# Fitting a minibinder to a helical dimerisation domain

A helical surface that mixes greasy, polar and charged side chains poses a chemical problem: a binder must cover the hydrocarbon while replacing the hydrogen bonds that polar groups would make with water. Here that surface belongs to the HAT C-terminal dimerisation domain-containing protein of Araneus ventricosus.

Target sequence: MLLLLSHGQATIEKGFSINKKLEVENMKELSYVSQRLVCDNINSTGDSIYNIKITNIMCIYVSNARQKYVKYLEDQKLLSSQNKKRRLTSDEIQELKNKKRCLEKEIKALIRSADEFAEKAEENNDVTSICKSNSVGRSAKAKEENLLEITNAIEDLEKKIG

Starting binder: SPRLSGADLSPEEREALLALMILISRLARASGRRASEIRRIDEEIKRRARATGSPVLIELAERASEVLKKTAGGYRESTSGFYEILDEAEELV

Predicted complex (target, then binder):
């Protein structure tokens, strides 16, 4: 059983996290101690048939402790992989939200510019200005289609986390 | 719907077409406008077109009104119908 803790480092941890680390070290040491008990018992007992039965029980106990530790390690690897995937997906969602925010600002600026050109066209009876207004409006519309795609992508990724 | 391409417009019809293009362009960018303001723009488009007596401009106004009905029916899709009308109108001015 590993009972040694760094005195100064352990006191700054969140108590639950330290307790979990101690639990892992206890499982590792229990597996080792179980193996040592089997080896020590075999060396000391000789030919007794009663000792053979005790040895089988100790072998089952060591096997169970080892299997329990192996499963814990497998579960930790799986949990770490799942957490990494969740973090990567969350980062992707945030990136898309930033792009969405920027695109919304661009669309508003284009609509405002299109409105200004249309106002000039009305004031001046100017065909060139209304054609410019319509060209800018088409650009804003194309960006609105991209905005819809980004919005749908965010929703799809959020369902995966959900 | 008839196409505007190839139509021969009088100077008065061209001046009216410019006014209609400005109004239809405002409908194409109508996101966030009140329904009453959109209705007023639609009515003004029709009023100006009918005042000309021009069958071409009256049909253009009716096409714009039909696109508006589809857009106001809850579609989240593009208002591309307005820009199709404006593309044709731009060829005539």
């Amino acid at each position: 059983m590993l009972l040694l803790l760094s005195h100064g480092q352990a006191t700054i941890e969140k108590g639950f996290s330290i307790n979990k680390k101690l639990e892992v070290e206890n499982m590792k040491e229990l597996s080792y101690v179980s193996q040592r008990l089997v080896c020590d018992n075999i060396n000391s007992t000789g030919d007794s048939i009663y000792n053979i039965k005790i040895t089988n029980i100790m072998c089952i106990y060591v096997s169970n402790a080892r299997q329990k530790y192996v499963k814990y390690l497998e579960d930790q690897k799986l949990l770490s992989s799942q957490n990494k995937k969740r973090r990567l997906t969350s980062d992707e969602i945030q990136e898309l939200k930033n792009k969405k925010r920027c695109l919304e600002k661009e669309i508003k600026a284009l609509i405002r510019s299109a409105d200004e050109f249309a106002e000039k066209a009305e004031e001046n009876n100017d065909v060139t200005s209304i054609c410019k207004s319509n060209s800018v409006g088409r650009s804003a519309k194309a960006k609105e289609e991209n905005l819809l795609e980004i919005t749908n992508a965010i929703e799809d990724l959020e369902k995966k986390i959900g | 719907s008839p196409r505007l391409s190839g139509a021969d417009l009088s100077p008065e019809e061209r001046e009216a077409l410019l006014a209609l293009m400005i109004l239809i362009s405002r409908l194409a960018r109508a996101s966030g406008r009140r329904a009453s303001e959109i209705r007023r723009i639609d009515e003004e488009i029709k009023r100006r077109a009918r005042a000309t007596g021009s069958p071409v401009l009256i049909e253009l106004a009716e096409r714009a009104s039909e696109v508006l009905k589809k857009t106001a029916g809850g579609y989240r899709e593009s208002t591309s119908g307005f820009y199709e009308i404006l593309d044709e109108a731009e060829e005539l001015v």

All structures and binding effects are computed, not measured. The binder has 93 residues, and every residue cited from 100 upward belongs to the target. Each mutant is made from, and compared with, the best design so far.

## Mutant 1

Say we put G32F into the binder. Gain, loss, or no real change in binding?

Prediction: No real change. G32, in helix 1, has no lasting target contact. Phenylalanine reaches I111, but this hydrophobic touch brings no clear benefit, and the swap is dropped.

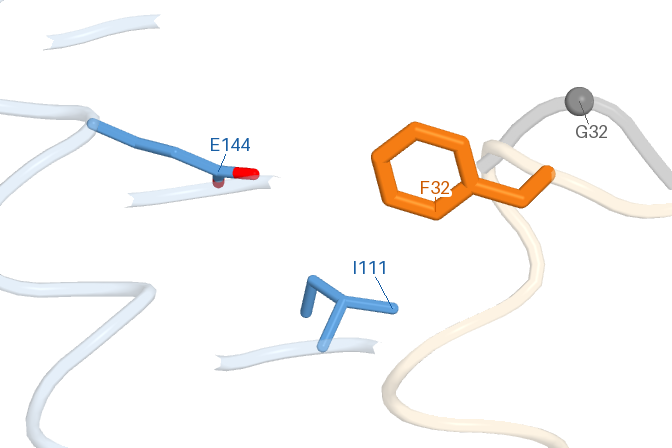
G32F beside I111 and E144, with the old side chain gray, the new one orange and target residues blue. Dashes in these pictures mark polar contacts in a single prediction; a bond that most other predictions lack is treated as absent in the text.

## Mutant 2

If S25N were made, would binding suffer?

Prediction: No, it would improve. In helix 1, S25 hydrogen-bonds to N134. Asparagine keeps that bond, adds one to S133 and rests against I130. Its amide, both donor and acceptor, plausibly suits these polar neighbours. S25N is carried forward.

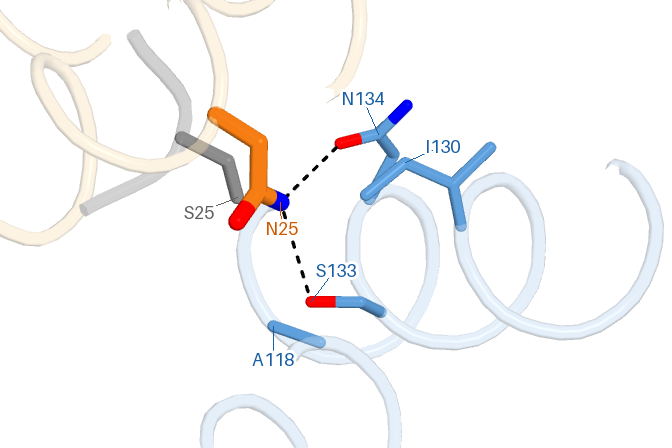
S25N beside I130, S133 and N134.

## Mutant 3

What does N25F/S80Q do to complex formation?

Prediction: It is strongly disfavoured. No reliable complex emerges. Phenylalanine cannot make N25's hydrogen bonds to S133 and N134, a possible cause, but S80, which grazes K141 from helix 2, changes too.

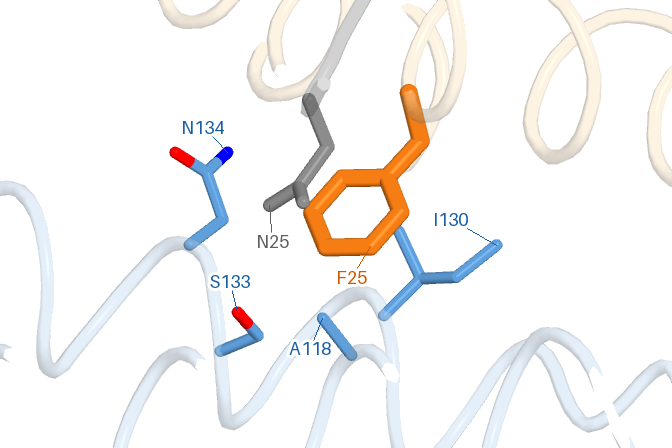
N25F beside I130, S133 and N134.

## Mutant 4

Does Y83D/E90D loosen the binder's hold?

Prediction: Yes, greatly. In helix 2, Y83 covers N134, G137 and R138, while E90 touches C131 and hydrogen-bonds to N134. The short aspartates may lack the necessary reach, though the model gives no trustworthy arrangement to inspect.

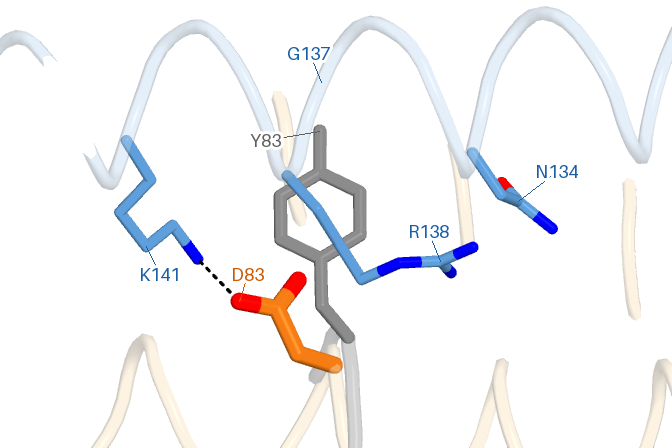
Y83D beside N134, G137, R138 and K141.

## Mutant 5

Say we introduce R29M/E90Y. Gain, loss, or no real change?

Prediction: A large loss. Methionine touches I111, A114 and G137 from helix 1 but gives up R29's salt bridges to D115 and E122. Y90 still hydrogen-bonds to N134, whereas N25 stops doing so. The lost polar pairings may outweigh the added contact.

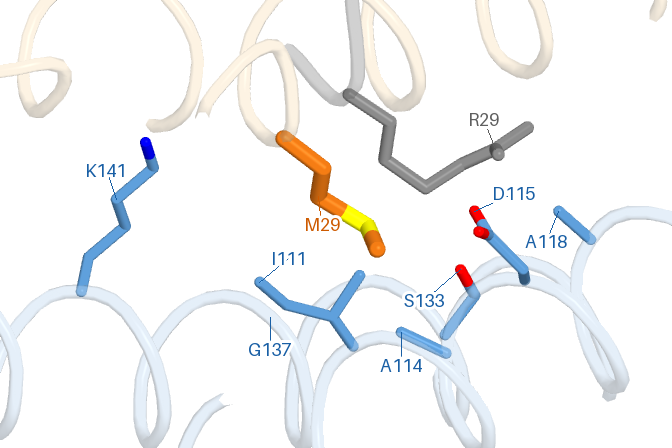
R29M beside I111, A114, D115 and G137.

## Mutant 6

Would binding suffer with G32F/S78A?

Prediction: No, it would improve. F32 now lies among I107, I111, A140, K141 and E144, while binder R33 pairs with D115, and R39 with E104 and E144. Position 78, in helix 2, makes no lasting contact before or after. Burying the ring probably helps, but G32F alone was neutral in the starting binder, so neither swap earns sole credit. Both are carried forward.

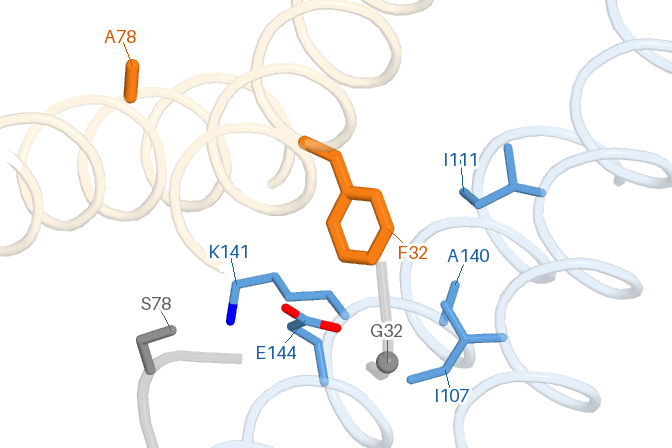
G32F/S78A, with the old binder laid onto the new pose, beside I107, I111, A140, K141 and E144.

## Mutant 7

How does S80Q affect complex formation?

Prediction: It is essentially unaffected. S80 now hydrogen-bonds to K141, and glutamine preserves that bond with some added contact. This tolerance points to N25F as the likelier problem in mutant 3. S80 stays.

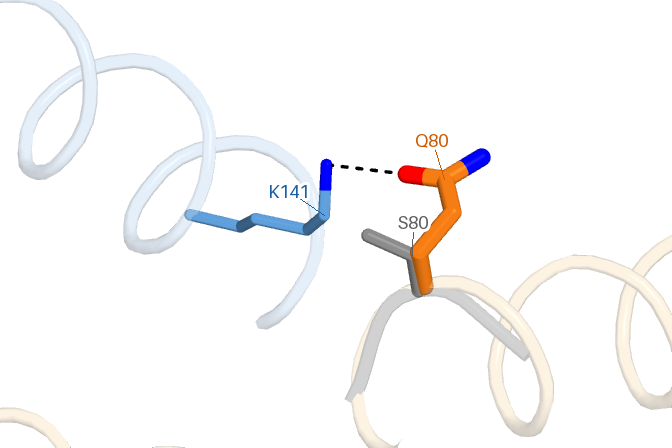
S80Q beside K141.

## Mutant 8

Does N25V weaken the hold on the target?

Prediction: Yes, severely. The binder finds no dependable placement. Valine is near asparagine in size but cannot hydrogen-bond to S133 or N134, suggesting that this spot needs polarity as well as fit.

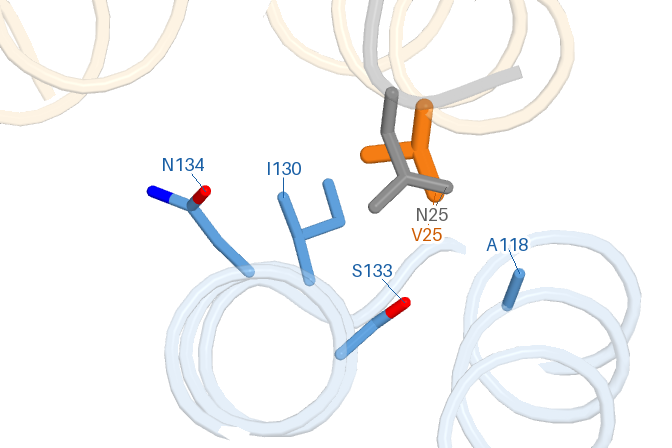
N25V beside I130, S133 and N134.

## Mutant 9

Suppose we make K69N. Gain, loss, or no real change?

Prediction: No real change. K69, in helix 2, forms a salt bridge with E155, while asparagine makes no lasting contact. That bridge appears dispensable, perhaps because water competes for it. K69 stays.

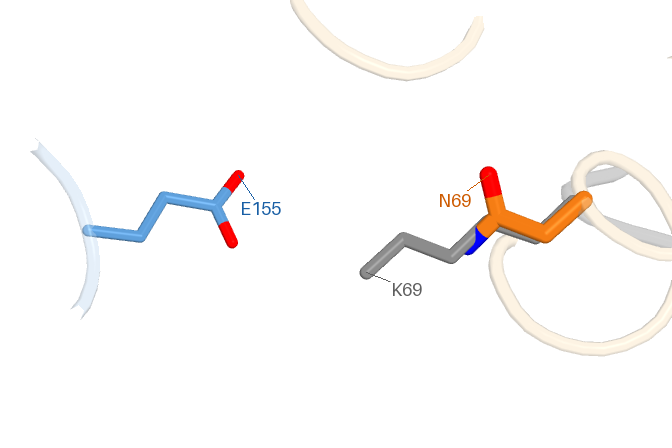
K69N beside E155.

## Mutant 10

If N25R were made, would binding suffer?

Prediction: Yes, it would. Arginine keeps the bond to S133 and reaches A118 and D115, but loses N134. Binder R33 also loses its bridge to D115, so the long side chain may merely take a neighbour's partner while abandoning its own.

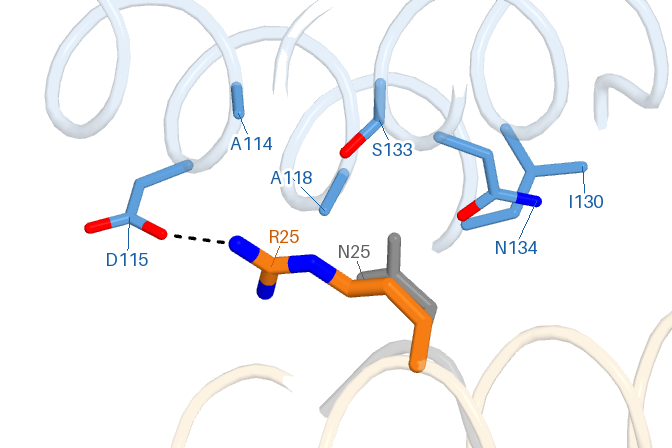
N25R beside D115, A118, S133 and N134.

## Mutant 11

What does R39K/L86M do to complex formation?

Prediction: Very little. In helix 1, lysine gives up R39's bridges to E104 and E144, but keeps L147 and L148 and hydrogen-bonds to T151, possibly compensating. In helix 2, methionine touches N134 as leucine does. Neither swap is kept.

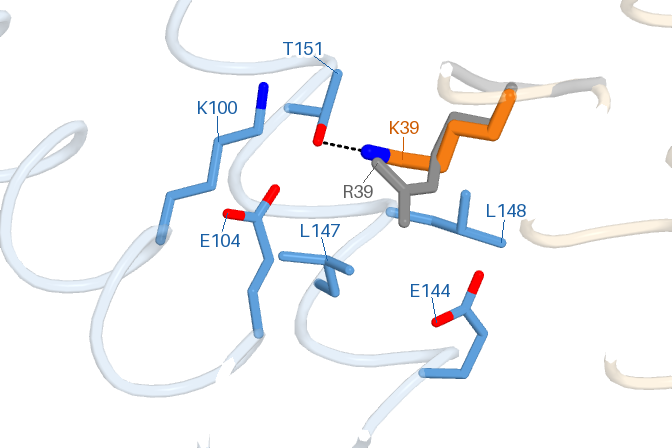
R39K beside E104, E144, L147, L148 and T151.

## Mutant 12

Does E43Q reduce the binder's grip?

Prediction: No, the grip is about the same. Removing this helix 1 charge ends a salt bridge with K100, leaving glutamine just brushing K100 and T151. This peripheral pair seems to contribute little. E43 stays.

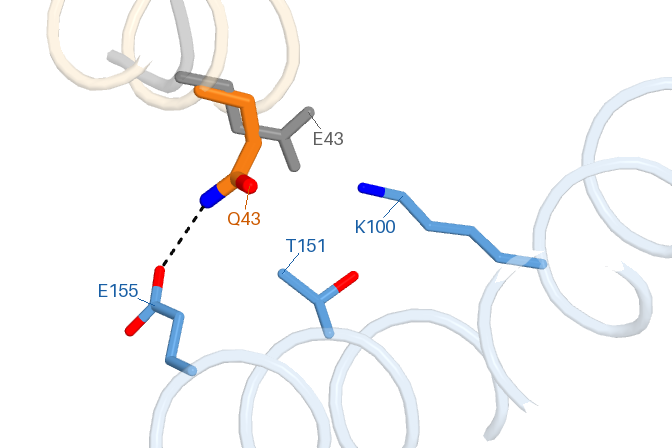
E43Q beside K100 and T151.

## Mutant 13

Say we introduce I22V/E90R. Gain, loss, or no real change?

Prediction: A loss. Valine retains I22's contacts with E122 and I130 from helix 1. R90 touches C131 but forfeits glutamate's hydrogen bond to N134 and bridge to R138. The charge reversal is the likelier cause, though it is not tested alone.

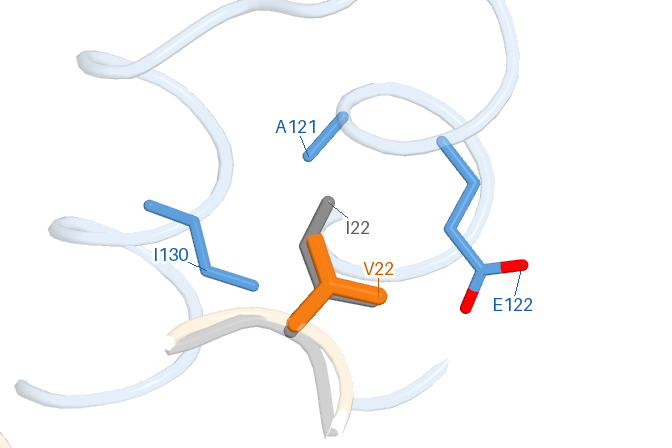
I22V beside A121, E122 and I130.

## Mutant 14

Would binding suffer with F32R/Y83A?

Prediction: Yes, it would. R32 pairs with E144 and bonds to the G137 backbone, but leaves I107, A140 and K141. A83 loses tyrosine's cover of G137 and R138, and both N25 and E90 lose their bonds to N134. New polar links apparently fail to make up for these losses.

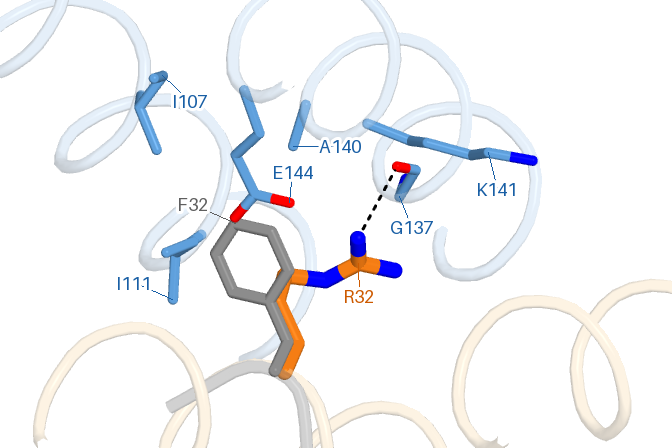
F32R beside I107, I111, G137 and E144.

## Mutant 15

How does N25S affect complex formation?

Prediction: It is about unchanged. Serine loses the bond to S133 but holds N134 and touches I130. Asparagine's earlier advantage thus seems to depend on the surrounding design, with the N134 bond common to both. N25 stays.

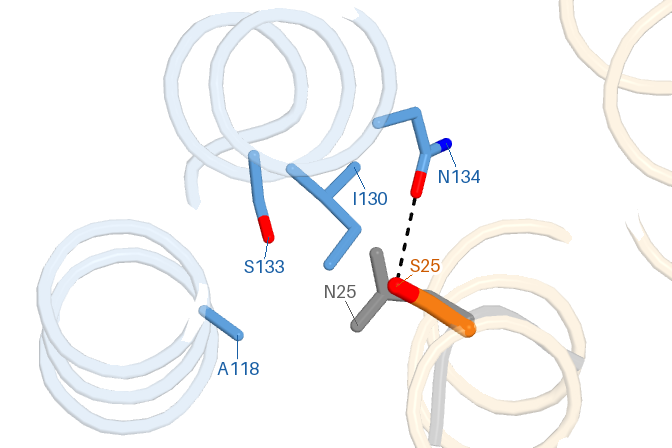
N25S beside I130, S133 and N134.

## Mutant 16

Does R29H/F32K loosen the hold?

Prediction: Yes, drastically. No credible complex is found. Histidine is short and mostly neutral, a poor substitute in R29's bridge to D115, and lysine brings charge where F32 meets I107 and I111. Either could be responsible.

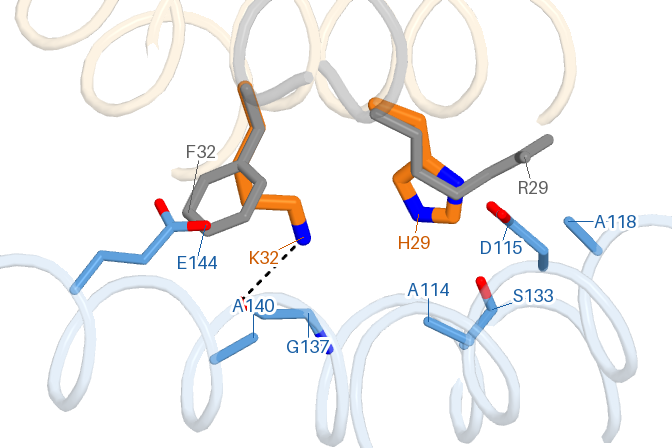
R29H/F32K beside A114, D115, A140 and E144.

## Mutant 17

Suppose we make L18W/F32W. Gain, loss, or no real change?

Prediction: A large loss. In helix 1, W18 spreads beyond leucine's N125 and V127 onto A121, D126 and I130, while binder M21 loses I130. W32 hydrogen-bonds to E144 but leaves A140 and K141. The bulkier rings may disturb the fit despite touching more overall.

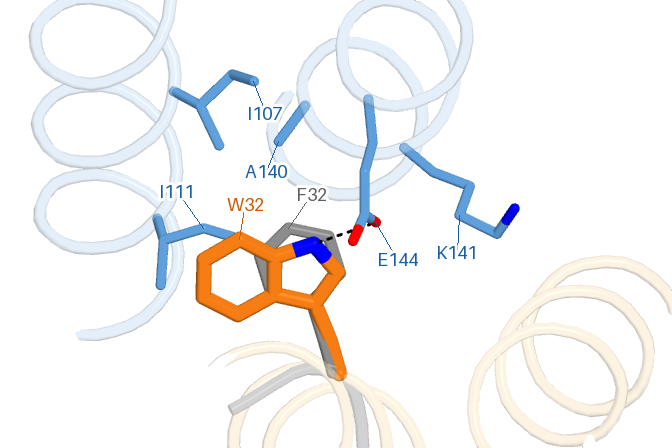
F32W beside I107, I111, A140, K141 and E144.

## Mutant 18

If I22L/R39F were made, would binding suffer?

Prediction: Yes, badly. L22 keeps isoleucine's contacts and adds A121. F39 retains only L148, losing L147 and the bridges to E104 and E144. Since lysine is tolerated without those bridges, a flexible, positive side chain may be what matters, although I22L could share the blame.

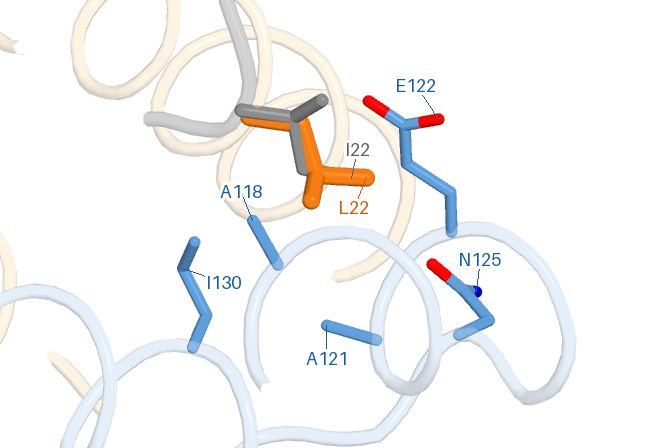
I22L beside A121, E122 and I130.

## What the target wants

The best design overall is mutant 6, carrying S25N/G32F/S78A, and it is predicted to bind far better than the start.

Final binder: SPRLSGADLSPEEREALLALMILINRLARASFRRASEIRRIDEEIKRRARATGSPVLIELAERASEVLKKTAGGYREATSGFYEILDEAEELV

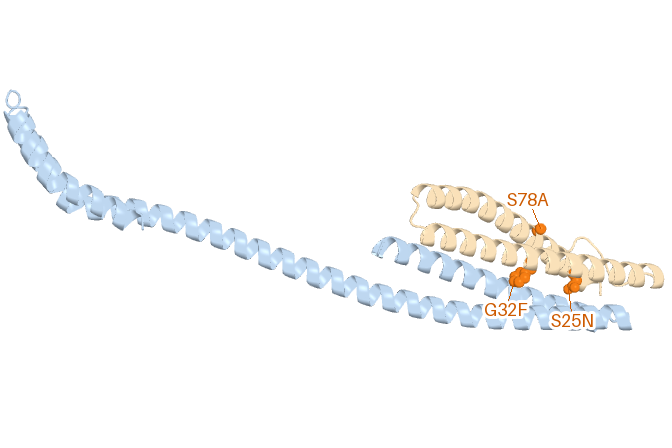
The final complex, with the target pale blue, the binder pale orange and side chains that differ from the start as orange spheres.

The predictions favor a small polar residue at binder position 25, asparagine or serine, that hydrogen-bonds to N134. Valine and arginine fare worse there. At 32 they favor phenylalanine against I107, I111 and A140, in the company of N25 and A78.

The remaining preferences rest on paired swaps and are less certain: R29 facing D115, arginine or lysine at 39 along L147 and L148, Y83 over G137 and R138, and E90 reaching N134 and R138. L18, M21 and I22 supply moderate-sized hydrophobic cover around V127 and I130. Positions 43, 69 and 80 tolerate the neutral polar replacements tried.

The models argue against giving up the bonds to N134, putting charge at 32, installing tryptophans together at 18 and 32, or trading central charged residues for greasy ones merely to touch more surface.